# Fitting a helical minibinder to an ArsR family regulator

A surface made of leucines, alanines and glycines offers few side chains for hydrogen bonding, so a binder must recognize it largely by shape. Such a surface, with a few polar groups among the nonpolar ones, forms the site on this ArsR family transcriptional regulator from Actinomycetes.

Target sequence, possibly a single domain: MFPTPPTEAIDLVTVLKALADPARLSVVTRLSDGEYHPCTPDEYGLSLHKSTLSFHFKTLREAGVTSTLVEGRNHAVRLRREDLDARFPGFMTGILAAAGSPRPTA

Starting binder, 87 residues: EISVKDFYERMRELEKELEDMGFEDAQLFVELFIEVLEVLLEYSGIIDEEILENFQNFFEAVMEELRREEEEKKKKKRKKKKKKKVH

Here is the predicted structure of the unmutated complex.
Amino acid sequence: MFPTPPTEAIDLVTVLKALADPARLSVVTRLSDGEYHPCTPDEYGLSLHKSTLSFHFKTLREAGVTSTLVEGRNHAVRLRREDLDARFPGFMTGILAAAGSPRPTA
Amino acid sequence: EISVKDFYERMRELEKELEDMGFEDAQLFVELFIEVLEVLLEYSGIIDEEILENFQNFFEAVMEELRREEEEKKKKKRKKKKKKKVH
Repeated sequence: MFPTPPTEAIDLVTVLKALADPARLSVVTRLSDGEYHPCTPDEYGLSLHKSTLSFHFKTLREAGVTSTLVEGRNHAVRLRREDLDARFPGFMTGILAAAGSPRPTA
Repeated sequence: EISVKDFYERMRELEKELEDMGFEDAQLFVELFIEVLEVLLEYSGIIDEEILENFQNFFEAVMEELRREEEEKKKKKRKKKKKKKVH
């Protein structure tokens, strides 16, 4: 497991900075089911260079938004929903509801 | 009911007020909160009334705490100045 801050150290300003990016919102939205997902661009509907994607996961991890499980060469990432809810009641509920709303279609 | 545009404008006005008061920590929070909402709106295109109310409630709770903290900082500085004047 890569390091991520303990719940008590999760900082709101840092979380806000981490969520102010469309690619990172795509990641968080995919992770809203609370399950572990691969750290691959196709999983999140992203077309990004490997280093850019890695930076996004690092940003989310260091903010305390996600945790990463390492099994050999494979990395899986999960939303720290319960910890974020404990730290900031109602906040992630609003973020996920807004980000999960599809654009109107015919 | 308040619209996303009205909430945004109200937060911008508050940001200017906080800047004038020198409440830098509260100002930074407001700036970043606005940025997140702007990115969310561009990302989804929709923030319905229930979601907006949730964000408003969260924003107000954090702002109440930050204003209290900034006012306490001011009180400490005044007490320090007053103590130096006494001698």

The binder lays its second and third helices across the site. Every swap is made in the binder, and each mutant is compared with the current lead, initially the starting design. Nothing here is measured: the structures are predictions, and all outcomes are inferred from them.

## 1. Positions 32 and 43

Swapping Leu32 to Ile and Tyr43 to Leu puts the mutant far below the current lead. No reliable complex is predicted. Leu32 ordinarily covers the target's Val13, Leu16 and Lys17, while Tyr43 lies against its Pro22, Leu25, Ser26 and Ala99. Leucine cannot reproduce the tyrosine's hydrogen bond to Ser26, a plausible cost, although either swap could be responsible.

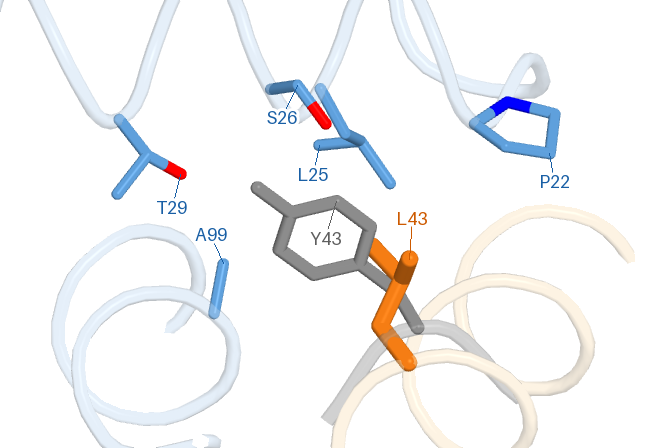
Tyr43 to Leu near target Pro22, Leu25 and Ser26, with the old side chain gray, the new one orange and target residues blue. These views use one predicted model apiece and draw its polar contacts as dashes; the text follows the consensus of the predictions, so the two can differ.

## 2. Positions 40 and 55

With Leu40 to Ala and Phe55 to Tyr, the modelled interface deteriorates sharply, and the binder's placement becomes uncertain. In the lead, Leu40 meets target Leu25, Ala98 and Ala99, and Phe55 covers target Gly94, Ile95 and Ala98. Alanine may leave a cavity, while tyrosine may bury an unpaired hydroxyl.

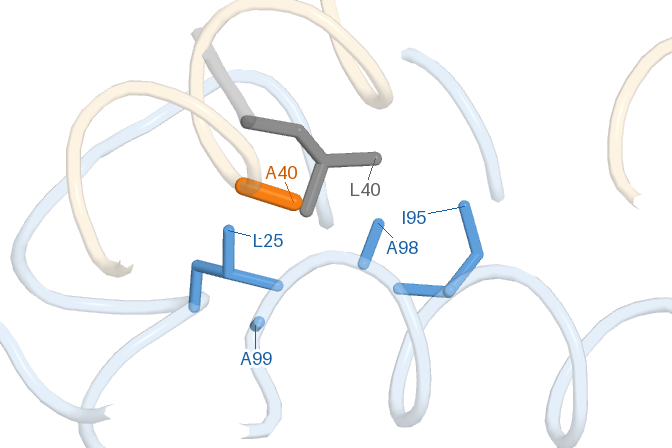
Leu40 to Ala beside target Leu25, Ala98 and Ala99.

## 3. Positions 29 and 32

The mutant carrying Phe29 to Ile and Leu32 to Met scores below the lead. Position 29 keeps target Leu12 but trades Leu16 for Val13. Position 32 gives up Val13, retaining Leu16 and Lys17, and binder Phe33 now reaches Leu16. The patch stays covered, so the contacts do not clearly explain the decline.

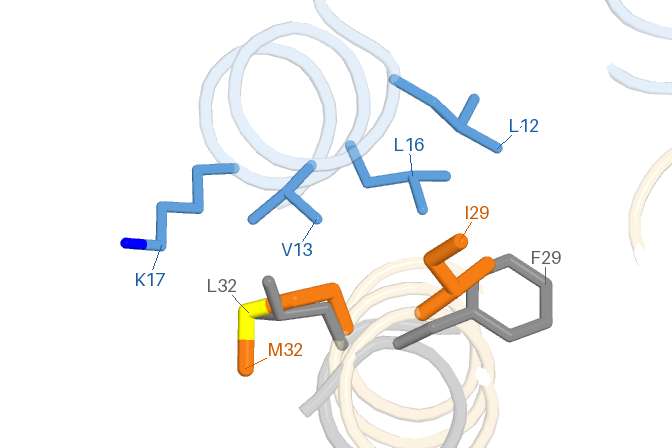
Leu32 to Met and Phe29 to Ile among target Leu12, Val13, Leu16 and Lys17.

## 4. Positions 35 and 58

Glu35 to Arg with Phe58 to Trp scores far below the lead, yielding no trustworthy arrangement of the chains. Glu35 normally rests on target Ala20, and Phe58 sits among target Leu12, Phe88 and Phe91. The larger indole may crowd that cluster, but the charge reversal could also matter.

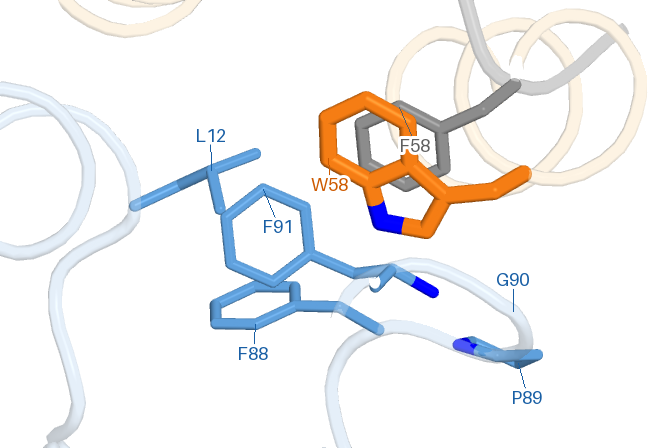
Phe58 to Trp near target Leu12, Phe88 and Phe91.

## 5. Positions 36 and 39

When Val36 to Phe accompanies Val39 to Asn, the modelled interface deteriorates. Phe36 keeps target Leu16 and Leu19, loses Ala20 and reaches Phe91 and Ile95. Asn39 retains target Ala20 and Asp21 but leaves Pro22 and Leu25. Binder Tyr43 shifts its hydrogen bond from target Ser26 to Thr29, and binder Ser44 loses its bond to the backbone of target Ala98. The extra reach may come at the price of displacing the helix.

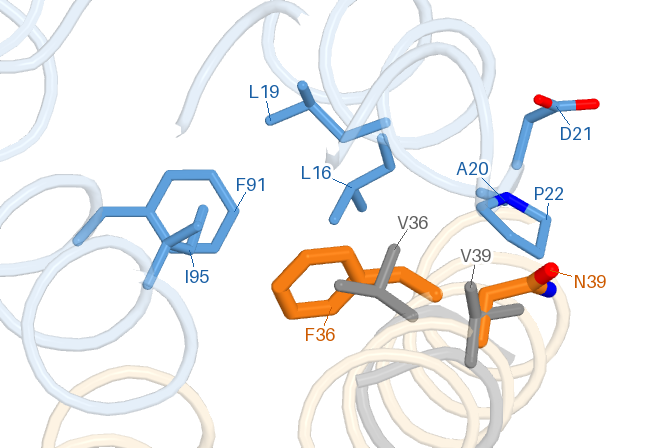
Val39 to Asn and Val36 to Phe near target Leu19, Ala20, Pro22 and Phe91.

## 6. Positions 46 and 58

Combining Ile46 to Gln with Phe58 to His drops the score far below the lead's. The prediction cannot place this binder with confidence. Both swaps bring polarity to nonpolar contacts: Ile46, in a loop, touches target Pro104, and Phe58 adjoins the target's Phe88 and Phe91. Burying an amide or imidazole without a partner would be costly.

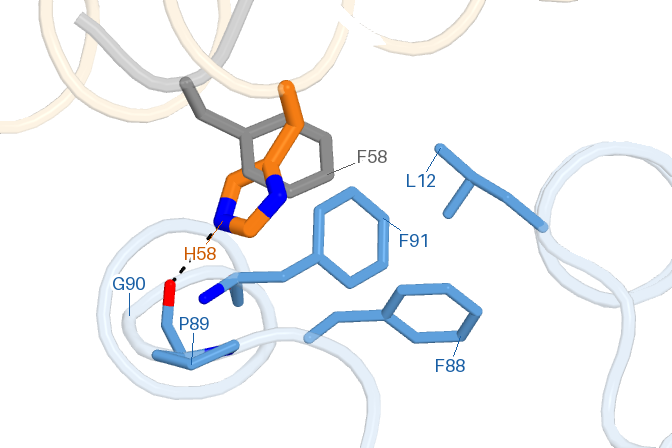
Phe58 to His beside target Leu12, Phe88 and Phe91.

## 7. Positions 29 and 42

Phe29 to Pro plus Glu42 to Asp scores far below the lead, with no dependable docking. Proline removes the ring covering target Leu12 and Leu16 and can distort a helix. Glu42 hydrogen-bonds to target Arg103 through its backbone, which aspartate shares, though aspartate is less favorable in helices.

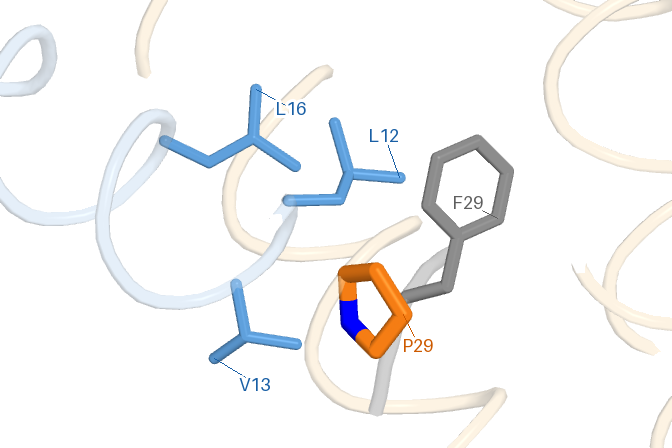
Phe29 to Pro near target Leu12, Val13 and Leu16.

## 8. Positions 54 and 55

The modelled interface deteriorates greatly with Asn54 to Ser and Phe55 to Trp. Asn54 hydrogen-bonds to the backbone of target Gly90, which the shorter serine only grazes. Trp55 adds target Phe91 to the old ring's partners, yet binder Ser44 and Ile51 both lose hold of target Ala98. The bulkier ring may be lifting its neighbors away.

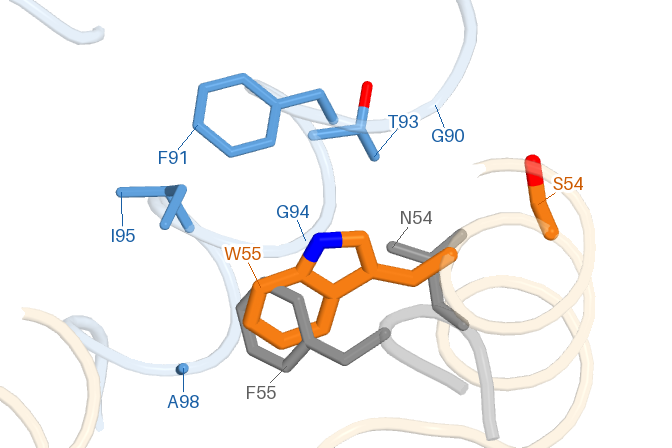
Phe55 to Trp and Asn54 to Ser along target Gly90, Phe91, Gly94 and Ala98.

## 9. Positions 42 and 51

Pairing Glu42 to Asp with Ile51 to Phe leaves the mutant far below the lead. Its binding geometry is unresolved. Ile51 lies on target Ala97 and Ala98, where a ring may lack room. However, both mutants containing Asp42 fare badly, so that swap is also suspect.

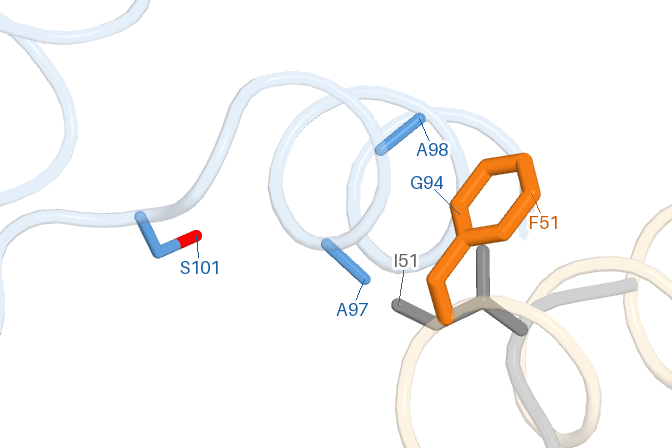
Ile51 to Phe beside target Gly94, Ala97 and Ala98.

## 10. Positions 46 and 55

For Ile46 to Phe with Phe55 to Ala, the score falls far below the lead's, and no convincing complex emerges. The first swap adds bulk beside target Pro104. The second strips the ring from target Gly94, Ile95 and Ala98, a shallow surface that a methyl group probably cannot cover.

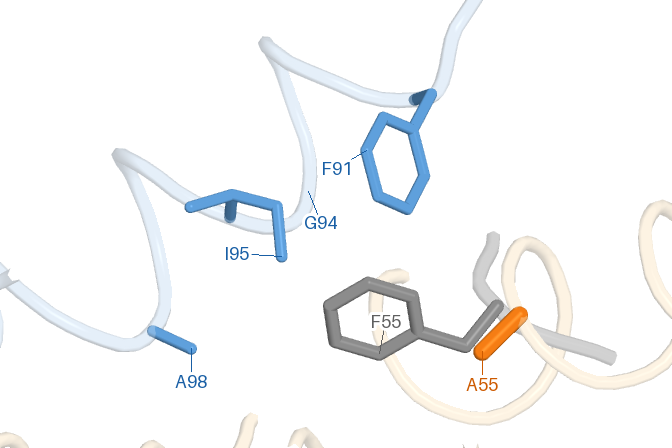
Phe55 to Ala near target Gly94, Ile95 and Ala98, with the mutant superimposed on the earlier design's pose.

## 11. Positions 46 and 51

Ile46 to Leu and Ile51 to Met together score far below the lead. Again the placement is unreliable. Both swaps preserve nonpolar character, against target Pro104 and against target Ala97 and Ala98 respectively. Losing branching next to the backbone might matter, but the contacts cannot explain so large a fall.

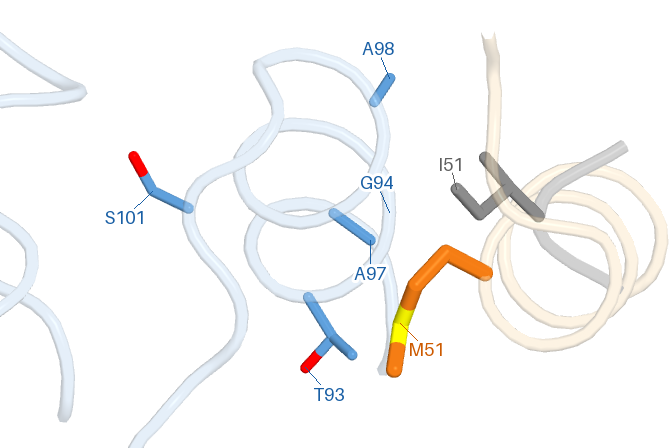
Ile51 to Met near target Gly94, Ala97 and Ala98.

## 12. Positions 43 and 54

With Tyr43 to His and Asn54 to Tyr, the mutant scores below the lead. His43 keeps only target Pro22, losing Leu25, Ala99 and the hydrogen bond to Ser26. Tyr54 rests on target Thr93 and Gly94 instead of bonding to Gly90. This new packing, and more from binder Phe33, apparently cannot repay those losses.

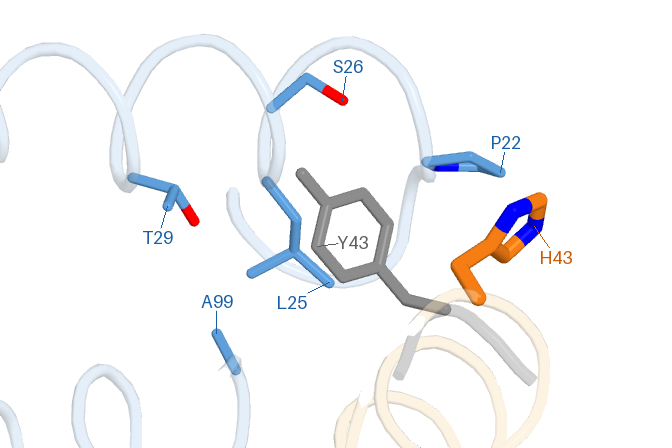
Tyr43 to His near target Pro22, Leu25, Ser26 and Ala99.

## 13. Positions 40 and 44

Leu40 to Phe alongside Ser44 to Leu makes the modelled interface deteriorate severely. No credible docking remains. Both side chains grow beside target Ala98, perhaps overfilling the space, and leucine lacks the hydroxyl with which Ser44 can bond to that residue's backbone.

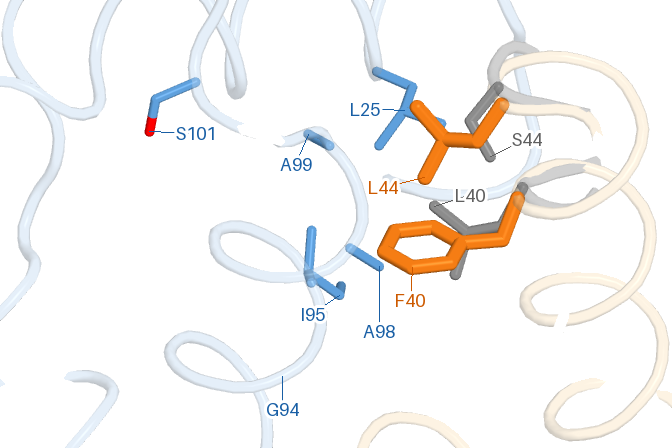
Leu40 to Phe and Ser44 to Leu around target Leu25, Ala98 and Ala99.

## 14. Positions 29 and 58

A mutant with Phe29 to Pro and Phe58 to Val scores below the lead. Pro29 touches target Val13 in place of Leu12 and Leu16. Val58 keeps target Phe91 and gains Gly94 but loses Leu12 and Phe88. Removing both rings from Leu12 is a likely cost. Still, this mutant docks, so proline alone does not account for mutant 7's collapse.

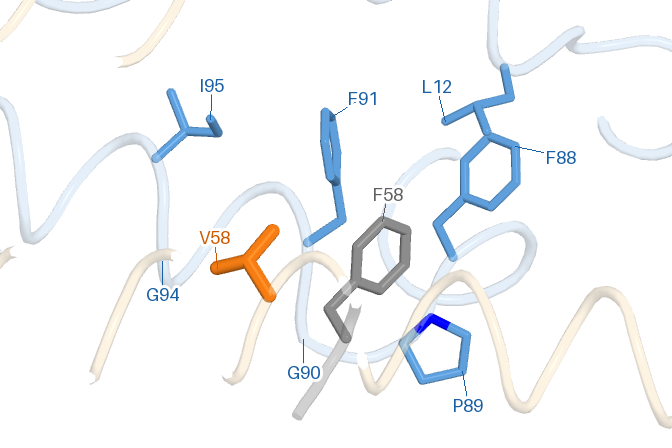
Phe58 to Val near target Leu12, Phe88, Phe91 and Gly94.

## 15. Positions 36 and 50

With Val36 to Leu and Glu50 to Lys, the modelled interface improves, and both swaps enter the current lead. Leu36 leaves target Leu16, keeps Leu19 and Ala20, and gains Phe91 and Ile95, bridging two target helices. Binder Val39 loses target Pro22 and binder Leu40 loses target Ala99, but the hydrogen bonds disturbed in mutant 5 survive. Leucine may supply reach without a ring's bulk. Position 50 has no persistent target contact either way, although its charge reversal could contribute.

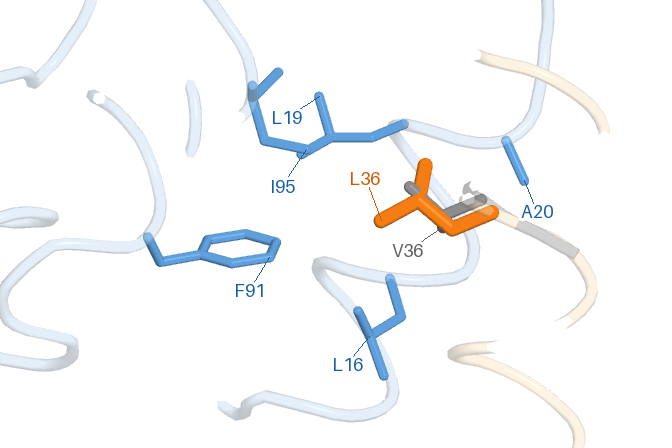
Val36 to Leu among target Leu19, Ala20, Phe91 and Ile95.

## 16. Positions 8 and 51

Adding Tyr8 to Leu and Ile51 to Thr gives a mutant that scores above the current lead and replaces it. Thr51 retains target Ala97 and Ala98 and gains Gly94. Compact and branched like isoleucine, it may nestle closer to this flat surface. Neither residue at position 8, in the first helix, makes steady target contact, but an indirect benefit remains possible.

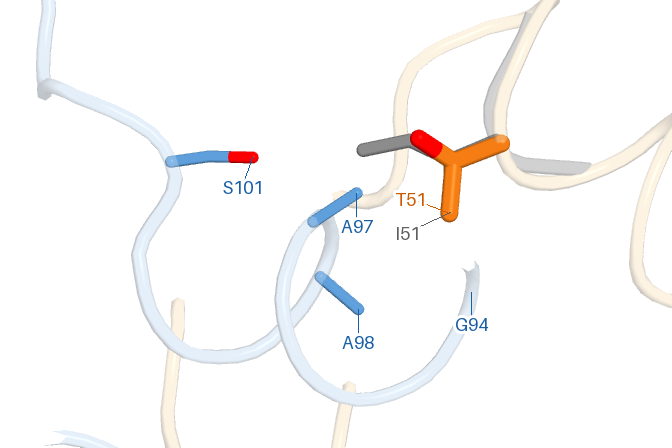
Ile51 to Thr against target Gly94, Ala97 and Ala98.

## 17. Positions 32 and 39

Leu32 to Ala with Val39 to Thr scores about level with the lead, which stays in place. Ala32 keeps target Leu16 but loses Val13 and Lys17. Binder Leu28 also leaves Val13, while binder Phe33 reaches Leu16, perhaps compensating. Thr39, similar to valine in shape, preserves contact with target Ala20 and Asp21.

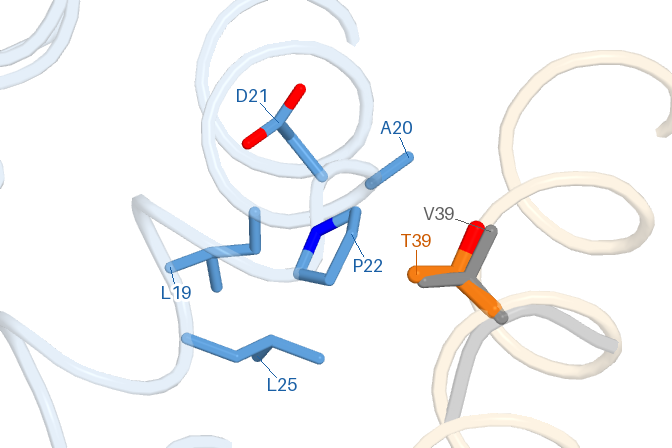
Val39 to Thr near target Ala20 and Asp21.

## What the predictions favor

The best design is mutant 16, carrying Tyr8 to Leu, Val36 to Leu, Glu50 to Lys and Ile51 to Thr. It scores above the start, with a confidently predicted interface.

Final binder: EISVKDFLERMRELEKELEDMGFEDAQLFVELFIELLEVLLEYSGIIDEKTLENFQNFFEAVMEELRREEEEKKKKKRKKKKKKKVH

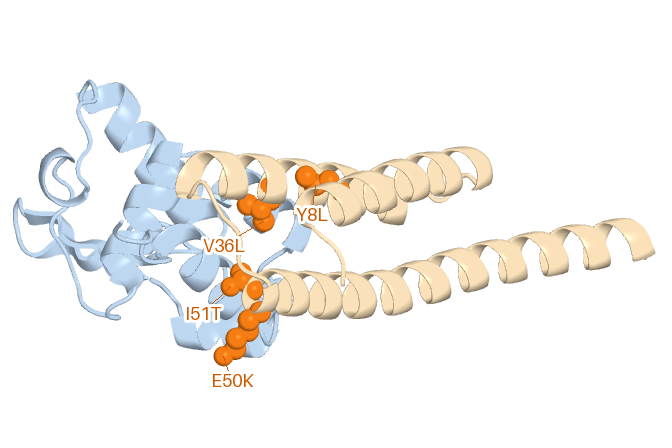
The final complex, with the target pale blue, the binder pale orange and side chains changed from the start as orange spheres.

The predictions favor a closely fitted nonpolar face. Binder Phe29 and Phe58 flank target Leu12, Leu36 spans target Leu19 and Phe91, and Leu40 and Phe55 surround target Ala98. A compact branched residue appears to suit position 51, while positions 32 and 39 tolerate alanine and threonine together.

Polar groups are favored where they have partners: binder Tyr43 with target Ser26, and binder Ser44 and Asn54 with the backbone of target Ala98 and Gly90.

Because swaps come in pairs, individual effects remain inferences. The pattern argues against removing those hydrogen bonds, shrinking the nonpolar side chains at 29, 40, 55 and 58, adding polarity at 55 or 58, or introducing bulkier rings at 40, 51, 55 and 58.